Researcher: How does a small protein grip a site that combines exposed strand backbone, greasy side chains and a charged rim? The target is the peptidase C50 domain of Emericella nidulans separin, and the design is a 73-residue minibinder.

Target: RRNGTYILNPTGDLKTTQETFEKDLSSLKGWTGMVNRQPTEDEFKDSLQSKSLFLYFGHGSGAQYIRGRTVKRLDRCAVAFLMGCSSGTLTEAGEY

Starting binder: QKLKSPFSIDFIETRRNGKTSFIALAVNGSPKEQKKVFDAILDIIRNGGEISEKAKEKFTDEEVKLFEEMLNQ

In silico complex, binder last:
């Protein structure tokens, strides 16, 4: 069974993203969502550790909310799907 | 030069002590294009961890295999 956490539009400015995904996300039973609220590092860490799936719908990859060393120290973490609105950063000729 | 794609999936893996500690897919494109991948994820969640044959028609065999491997971790 697949339980997960999602973070949706934490900065509040991704209106198209929120309209596209919010209804389906809110329908997921057994999931926890954070909508229009920026997670603390502890909340982000807990999202990765407590469930099997993690969906992020915000700017960038979400790296601004959690230090890389914190992620590397996790014994287990959720499989993440990064659905950022700035996905153009990942599709442009930039460094990741 | 990275490949430009409105529907590009980048696999991200972080390892610690020889074990994978973090796996992510970065789904590029507009929200409409990202919804294709999201709908496949929903299909898998709602069907007990398996992607339906109808949903598989939307992706390459390699993409389907990647989804199944990641979601059955």
């Amino acid at each position: 069974r697949r339980n997960g956490t999602y973070i949706l539009n934490p900065t509040g400015d991704l209106k198209t993203t929120q309209e596209t995904f919010e209804k389906d996300l809110s329908s997921l039973k057994g999931w926890t969502g954070m909508v229009n609220r920026q997670p603390t590092e502890d909340e982000f860490k807990d999202s990765l550790q407590s469930k099997s799936l993690f969906l992020y719908f915000g700017h960038g990859s979400g790296a601004q909310y959690i230090r890389g060393r914190t992620v590397k120290r996790l014994d287990r973490c959720a499989v993440a799907f990064l659905m950022g609105c700035s996905s153009g950063t990942l599709t442009e000729a930039g460094e990741y | 030069q990275k490949l430009k794609s409105p529907f590009s999936i980048d696999f991200i893996e972080t390892r610690r002590n020889g074990k994978t500690s973090f796996i992510a897919l970065a789904v590029n494109g507009s929200p409409k294009e990202q919804k294709k991948v999201f709908d496949a994820i929903l299909d898998i969640i709602r069907n007990g961890g398996e992607i339906s044959e109808k949903a598989k028609e939307k992706f390459t065999d390699e993409e389907v295999k990647l989804f199944e491997e990641m979601l059955n971790q």

Modeller: The binder pairs its second strand with the target's strand and lays its first helix over the neighbouring hydrophobic surface. All structures and binding effects here come from prediction, not laboratory measurement.

Researcher: The first step is R15K+I23L+I45E. Binder Arg15 has no stable contact, Ile23 shares a backbone hydrogen bond with target Ala80, and Ile45, in the first helix, rests against target Trp31 and Leu53. Would this variant outcompete the starting design?

Modeller: Yes, it is predicted to, and it becomes the incumbent, the design that further mutations build on. Binder Glu45 leaves target Trp31 but keeps Leu53, adding a salt bridge to target Arg2 and a hydrogen bond to its backbone. The other mutations leave their own contacts unchanged, so charge pairing is a plausible explanation, though not an isolated one.

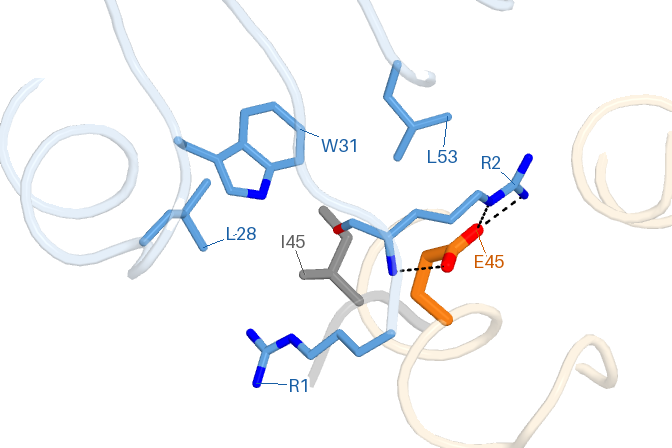
Binder I45E near target Arg2, Trp31 and Leu53, with the old side chain gray, the new one orange and target residues blue. The close-ups each come from a single predicted structure, whose polar contacts are dashed; the description keeps to bonds found in a majority of the models.

Researcher: In the binder's second strand, Phe22 touches target Val71, Cys77 and Ala80, while Val27 pairs with target Leu82 and touches Met83. Binder Gly29, in a loop, grazes target Cys85. Does F22V+V27M+G29V hurt or help binding?

Modeller: It hurts, by prediction, so the incumbent stays. The binder shifts: its Val22 meets target Leu74, its Met27 pairs with target Ala80 and Leu82, and its Val29 with target Leu82 and Gly84. The strand appears to slip into a less favourable register.

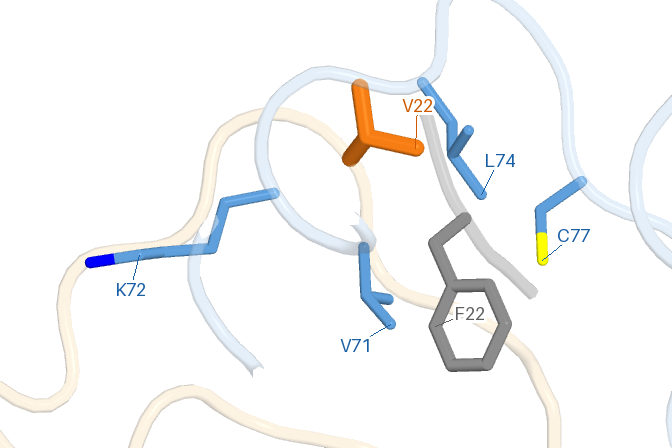
Binder F22V near target Val71, Leu74 and Cys77, with the old binder overlaid on the new pose.

Researcher: Binder Ser21 lightly brushes the target around Lys72 and Cys77. Binder Leu25 pairs with target Ala80 and Leu82 and touches Phe81. Is S21V+L25A an upgrade or a downgrade?

Modeller: Neither; it is a predicted sideways move and is not kept. Binder Val21 remains marginal, and Ala25 retains leucine's partners. Backbone bonding probably matters more there than a long side chain.

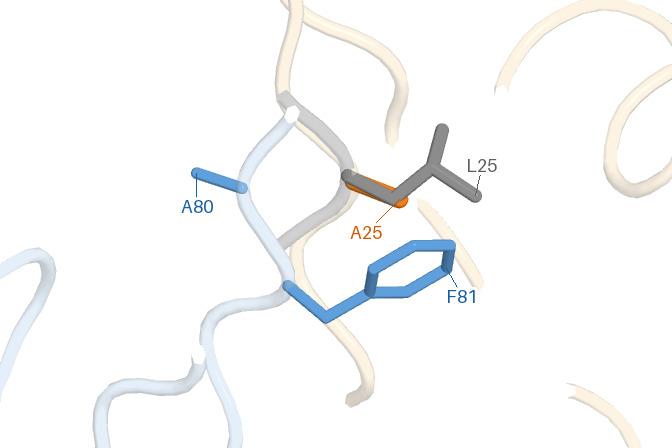
Binder L25A beside target Ala80 and Phe81.

Researcher: Binder Asp10, in the first strand, grazes target Leu90, which binder Ala26 also contacts. Binder Ser21 still makes only glancing contact. Is D10K+S21I+A26I beneficial, detrimental or neutral?

Modeller: Beneficial, as computed, and all three are carried forward. Binder Ile21 lies against target Lys72 and forms a backbone hydrogen bond with Cys77. Binder Ile26 reaches target Ser61, Leu82 and Ala93, while binder Lys10 has no lasting partner. Isoleucine suits strands and can bury more surface, which may explain the joint gain.

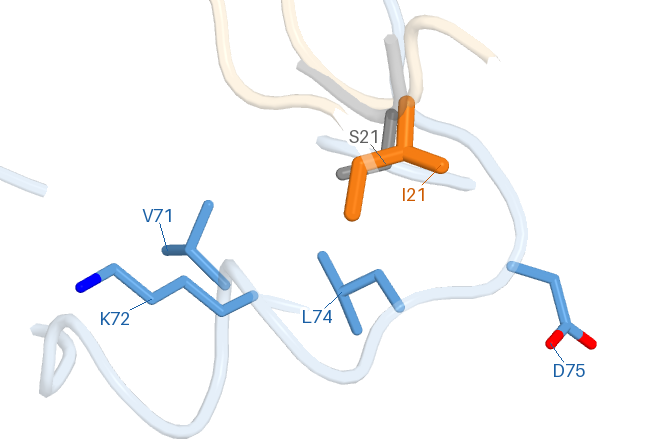
Binder S21I near target Val71, Lys72, Leu74 and Asp75.

Researcher: Binder Leu25 holds its strand pairing, and Gln34, in the first helix, touches target Phe21 and Met83 and hydrogen-bonds to the Gly84 backbone. Does L25Q+Q34M reduce affinity?

Modeller: Yes, it reduces predicted affinity, so both are dropped. The binder moves, and its Gln25 touches target Leu82 and Leu90 without the backbone pairing. Binder Met34 adds target Cys85 but loses the hydrogen bond. Either loss could be responsible.

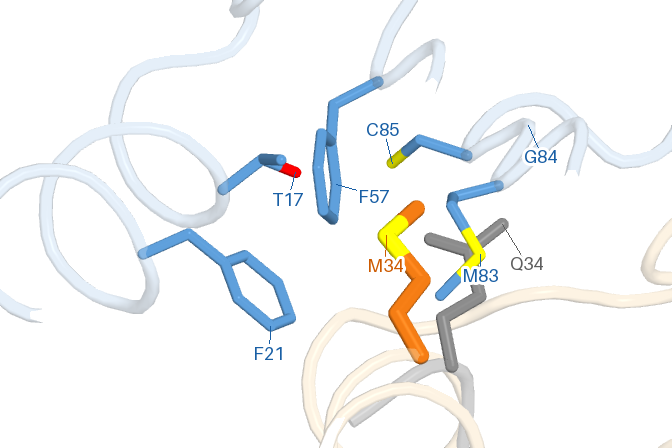
Binder Q34M among target Phe21, Met83, Gly84 and Cys85.

Researcher: Binder Phe22 now contacts target Val71, Cys77, Ala80 and Tyr96. Binder Leu25 remains paired, and Arg46 has no regular partner. Would F22Y+L25A+R46K outcompete the incumbent?

Modeller: Plausibly not; they are modelled as evenly matched, so nothing changes. Binder Tyr22 only skims target Val79, binder Lys46 skims target Arg1, and binder Ala25 stays paired. New contacts from the binder's N-terminus to target Ser87 and Leu90 may offset the lost ring packing.

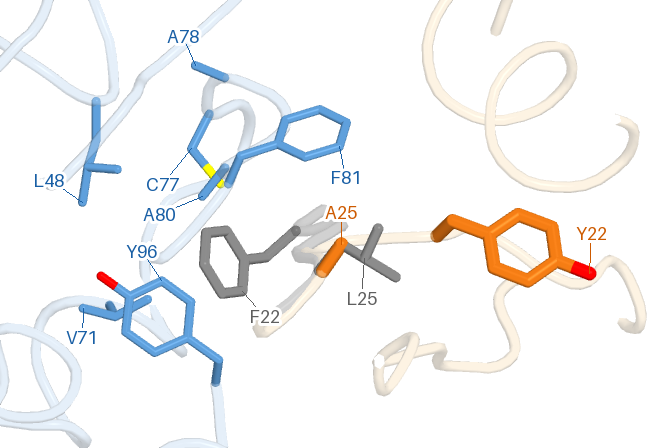
Binder L25A+F22Y near target Val71, Cys77, Ala80, Phe81 and Tyr96.

Researcher: F22S+F38V removes that same ring along with binder Phe38, a helix residue covering target Phe21, Asp24, Leu25, Leu55 and Phe57. Upgrade or downgrade?

Modeller: Neither, in the prediction, and the incumbent stands. In a shifted pose, binder Ser22 hydrogen-bonds to the backbone of target Cys77, Ala78 and Val79, while binder Val38 touches target Phe21, Phe57 and Met83. The new bonds perhaps compensate for reduced hydrophobic burial.

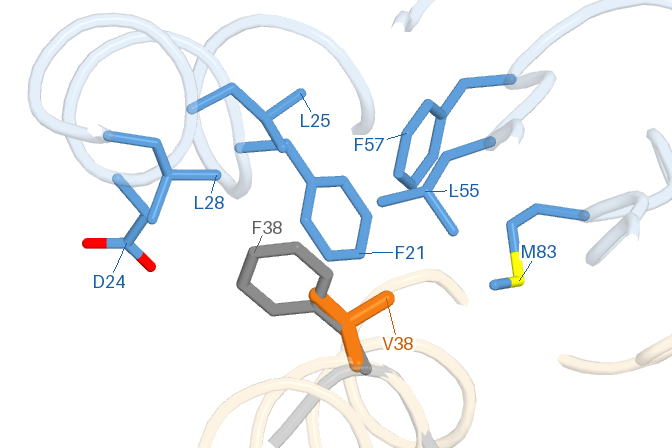
Binder F38V facing target Phe21, Leu25, Leu55, Phe57 and Met83.

Researcher: Binder Asn28 brushes target Gly84 and Ser86. Binder Lys35 lies along target Thr20 and Phe21 and forms a salt bridge with Asp24. Choose a label for N28K+K35R: beneficial, detrimental or neutral.

Modeller: Neutral, as predicted, and neither is kept. Binder Lys28 hydrogen-bonds to target Thr89. Binder Arg35 preserves the salt bridge and bonds to the backbone of target Thr20, but binder Gln34 loses its bond to target Gly84. Gains and losses seem to cancel.

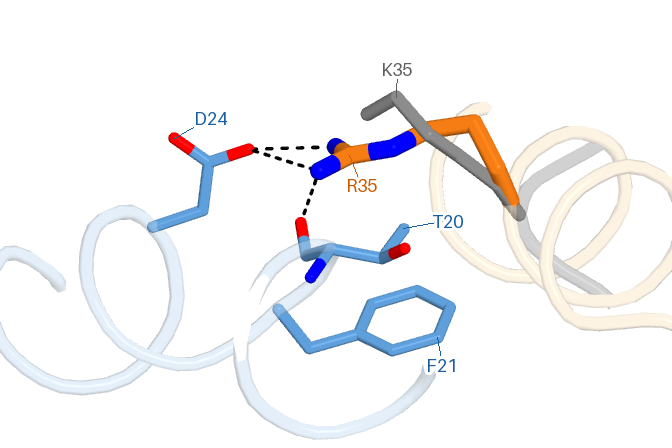
Binder K35R beside target Thr20, Phe21 and Asp24.

Researcher: Binder Leu3, in a loop, and Phe67, in the third helix, lack consistent contacts, while Phe22 occupies its patch around target Val71. Does L3P+F22Y+F67L reduce affinity?

Modeller: Yes, computed affinity falls, and the incumbent remains. The binder repositions, with Pro3 against target Tyr96, Leu67 just reaching target Phe81, and Tyr22 disengaged. Tyrosine is tolerated in the earlier combination, so it alone is an unconvincing explanation.

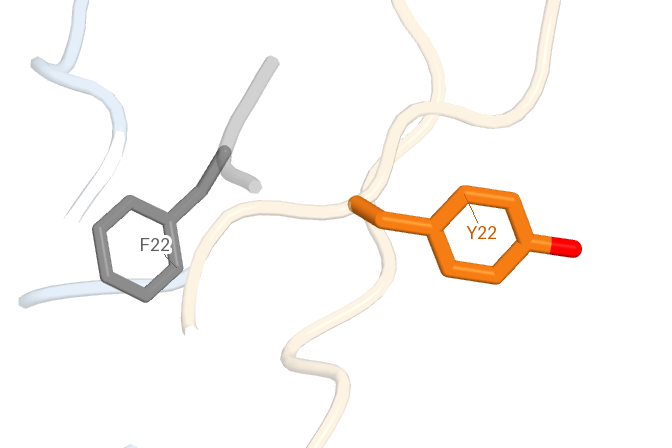
Binder F22Y, with the old binder overlaid on the new pose.

Researcher: L25A+Q34H changes binder Leu25, paired with target Ala80 and Leu82, and binder Gln34, which meets target Phe21, Met83 and Gly84. Would it outcompete the incumbent?

Modeller: Yes, the prediction suggests so, and it becomes the incumbent. Binder His34 keeps glutamine's contacts, hydrogen bond included, and also nestles against target Gly84. Binder Ala25 stays paired, and Val27 gains a backbone bond to target Gly84. Since L25A also appears in neutral variants, the compact polar ring is the likelier contributor, though it is never tested alone.

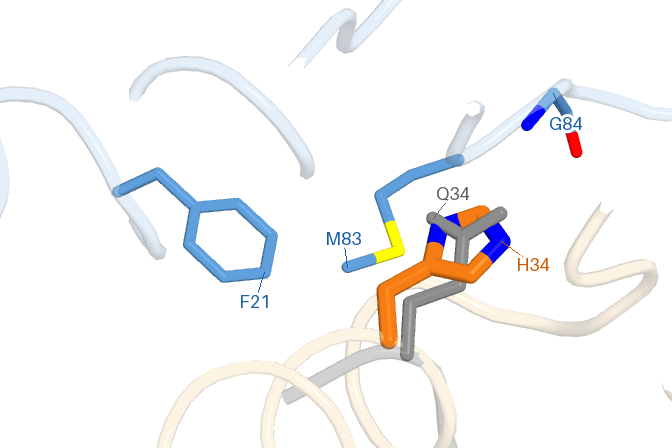
Binder Q34H beside target Phe21, Met83 and Gly84.

Researcher: Binder Pro31, early in the first helix, rests on target Thr16 and Thr17. Binder His34 sits as you describe, and Asn72 has no persistent contact. Is P31E+H34W+N72W an upgrade or a downgrade?

Modeller: A large predicted downgrade, and it is discarded. Binder Glu31 hydrogen-bonds to target Thr20 but abandons proline's partners. Binder Trp34 spreads onto target Thr17 and Cys85 without the Gly84 hydrogen bond, and binder Trp72 hardly reaches target Arg2. Extra bulk apparently cannot replace the lost interactions.

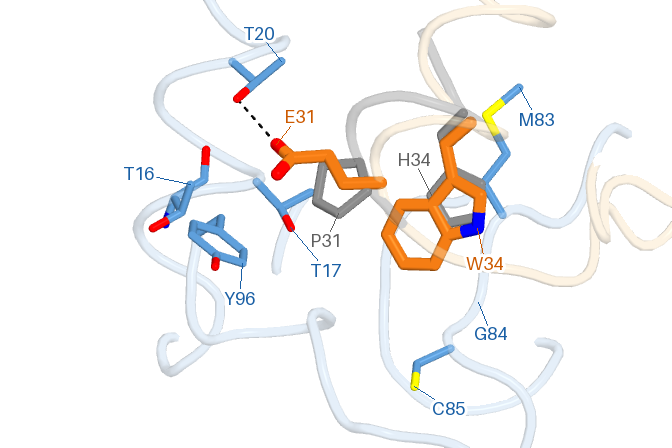
Binder H34W+P31E near target Thr16, Thr17, Thr20, Met83 and Gly84.

Researcher: P31N+Q73E replaces that proline at the target threonines, and the binder's terminal Gln73, which touches target Val79. Does it hurt or help?

Modeller: It hurts modelled binding and is not kept. Binder Asn31 hydrogen-bonds to target Thr17 and touches Phe21 but loses Thr16, while binder Glu73 only grazes target Arg2 and Val79. Proline's rigidity may help position the helix, although the terminal mutation could also matter.

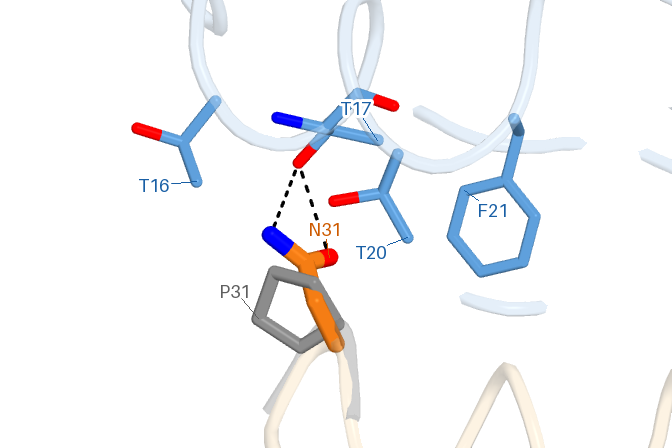
Binder P31N near target Thr16, Thr17, Thr20 and Phe21.

Researcher: Binder Ile21 engages target Lys72 and Cys77, binder Leu23 pairs with target Ala80, and binder Lys35 bridges to target Asp24. Does I21Y+L23M+K35Y reduce affinity?

Modeller: Yes, predicted affinity drops sharply, so the incumbent holds. Binder Met23 stays paired, but Tyr21 disengages, and neighbouring Phe22 loses target Val71 and Cys77. Binder Tyr35 hydrogen-bonds to target Asp24 without offering an opposite charge. A loosened strand and a missing salt bridge could both contribute.

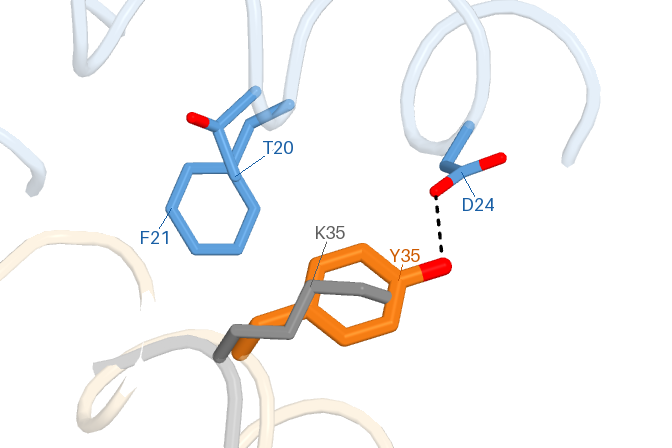
Binder K35Y beside target Thr20, Phe21 and Asp24.

Researcher: Binder Thr20 has no settled contact, Ile21 holds target Lys72 and Cys77, and Pro31 meets target Thr16 and Thr17. Which label fits T20E+I21R+P31L: beneficial, detrimental or neutral?

Modeller: Strongly detrimental in the prediction, so none is retained. Binder Glu20 brushes target Asp75, and binder Arg21 loses isoleucine's contacts. Binder Leu31 keeps proline's partners and adds target Thr20 and Phe21, yet this does not rescue the variant. Disruption of the strand's start is one likely cost, and lost proline rigidity may be another.

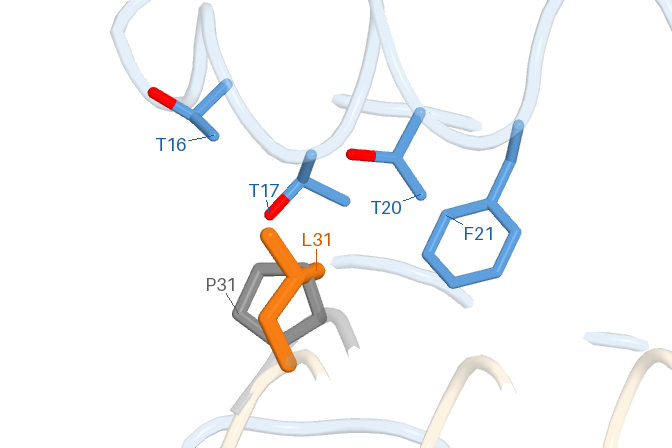
Binder P31L near target Thr16, Thr17, Thr20 and Phe21.

Researcher: Binder Phe22 still contacts target Val71, Cys77, Ala80 and Tyr96, and binder His34 contacts target Phe21, Met83 and Gly84. Does F22L+H34Q hurt or help?

Modeller: It is expected to hurt, and the incumbent stays. Binder Leu22 no longer reaches target Ala80. Binder Gln34 hydrogen-bonds to the backbone of target Met83 and Gly84 but lacks histidine's snug fit against Gly84. Looser packing at either position may be the cause.

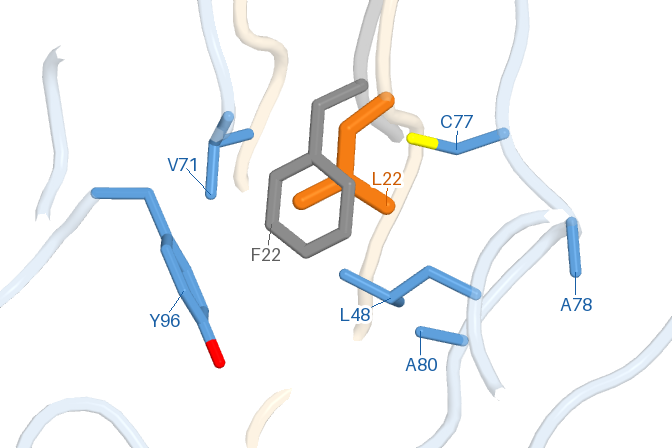
Binder F22L among target Val71, Cys77, Ala80 and Tyr96.

Researcher: Which design is best overall?

Modeller: The one carrying D10K+R15K+S21I+I23L+L25A+A26I+Q34H+I45E. It is predicted to bind far better than the starting design, with a confidently modelled interface.

Final binder: QKLKSPFSIKFIETKRNGKTIFLAAIVNGSPKEHKKVFDAILDIERNGGEISEKAKEKFTDEEVKLFEEMLNQ

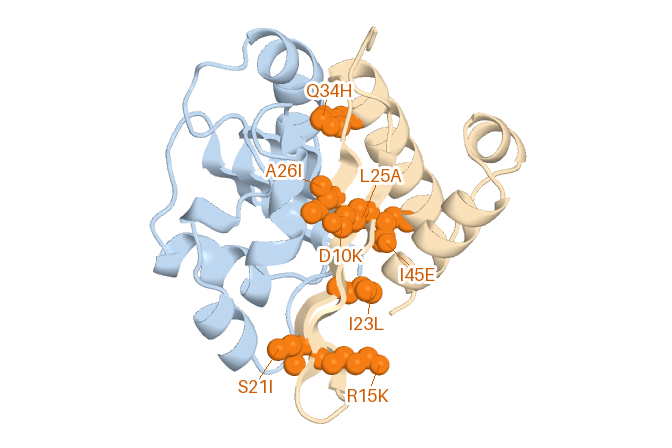
The final complex, with the target pale blue, the binder pale orange and side chains that differ from the start as orange spheres.

Researcher: What does this target want from a binder?

Modeller: The predictions favour a binder strand, positions 21 to 27, paired with the target backbone from Cys77 to Gly84. Isoleucine suits binder positions 21 and 26, and alanine suffices at 25. Phenylalanine fits at 22, although some combinations tolerate its loss.

Along the binder's first helix, they favour proline at 31, histidine at 34 to both touch and hydrogen-bond target Gly84, a positive charge at 35 for target Asp24, and glutamate at 45, though its salt bridge is not a steady feature of the final model. Hydrophobic binder residues complete the interface: Phe38 and Leu42 near target Leu28, and Val37, Ile41, Phe67, Met70 and Leu71 around target Phe81.

Because the mutations come in groups, individual preferences remain inferences. Within that limit, the predictions argue against tyrosine or arginine at binder position 21, glutamine at 25, replacing Pro31, methionine or tryptophan at 34, tyrosine at 35, and changes that pull the strand out of register.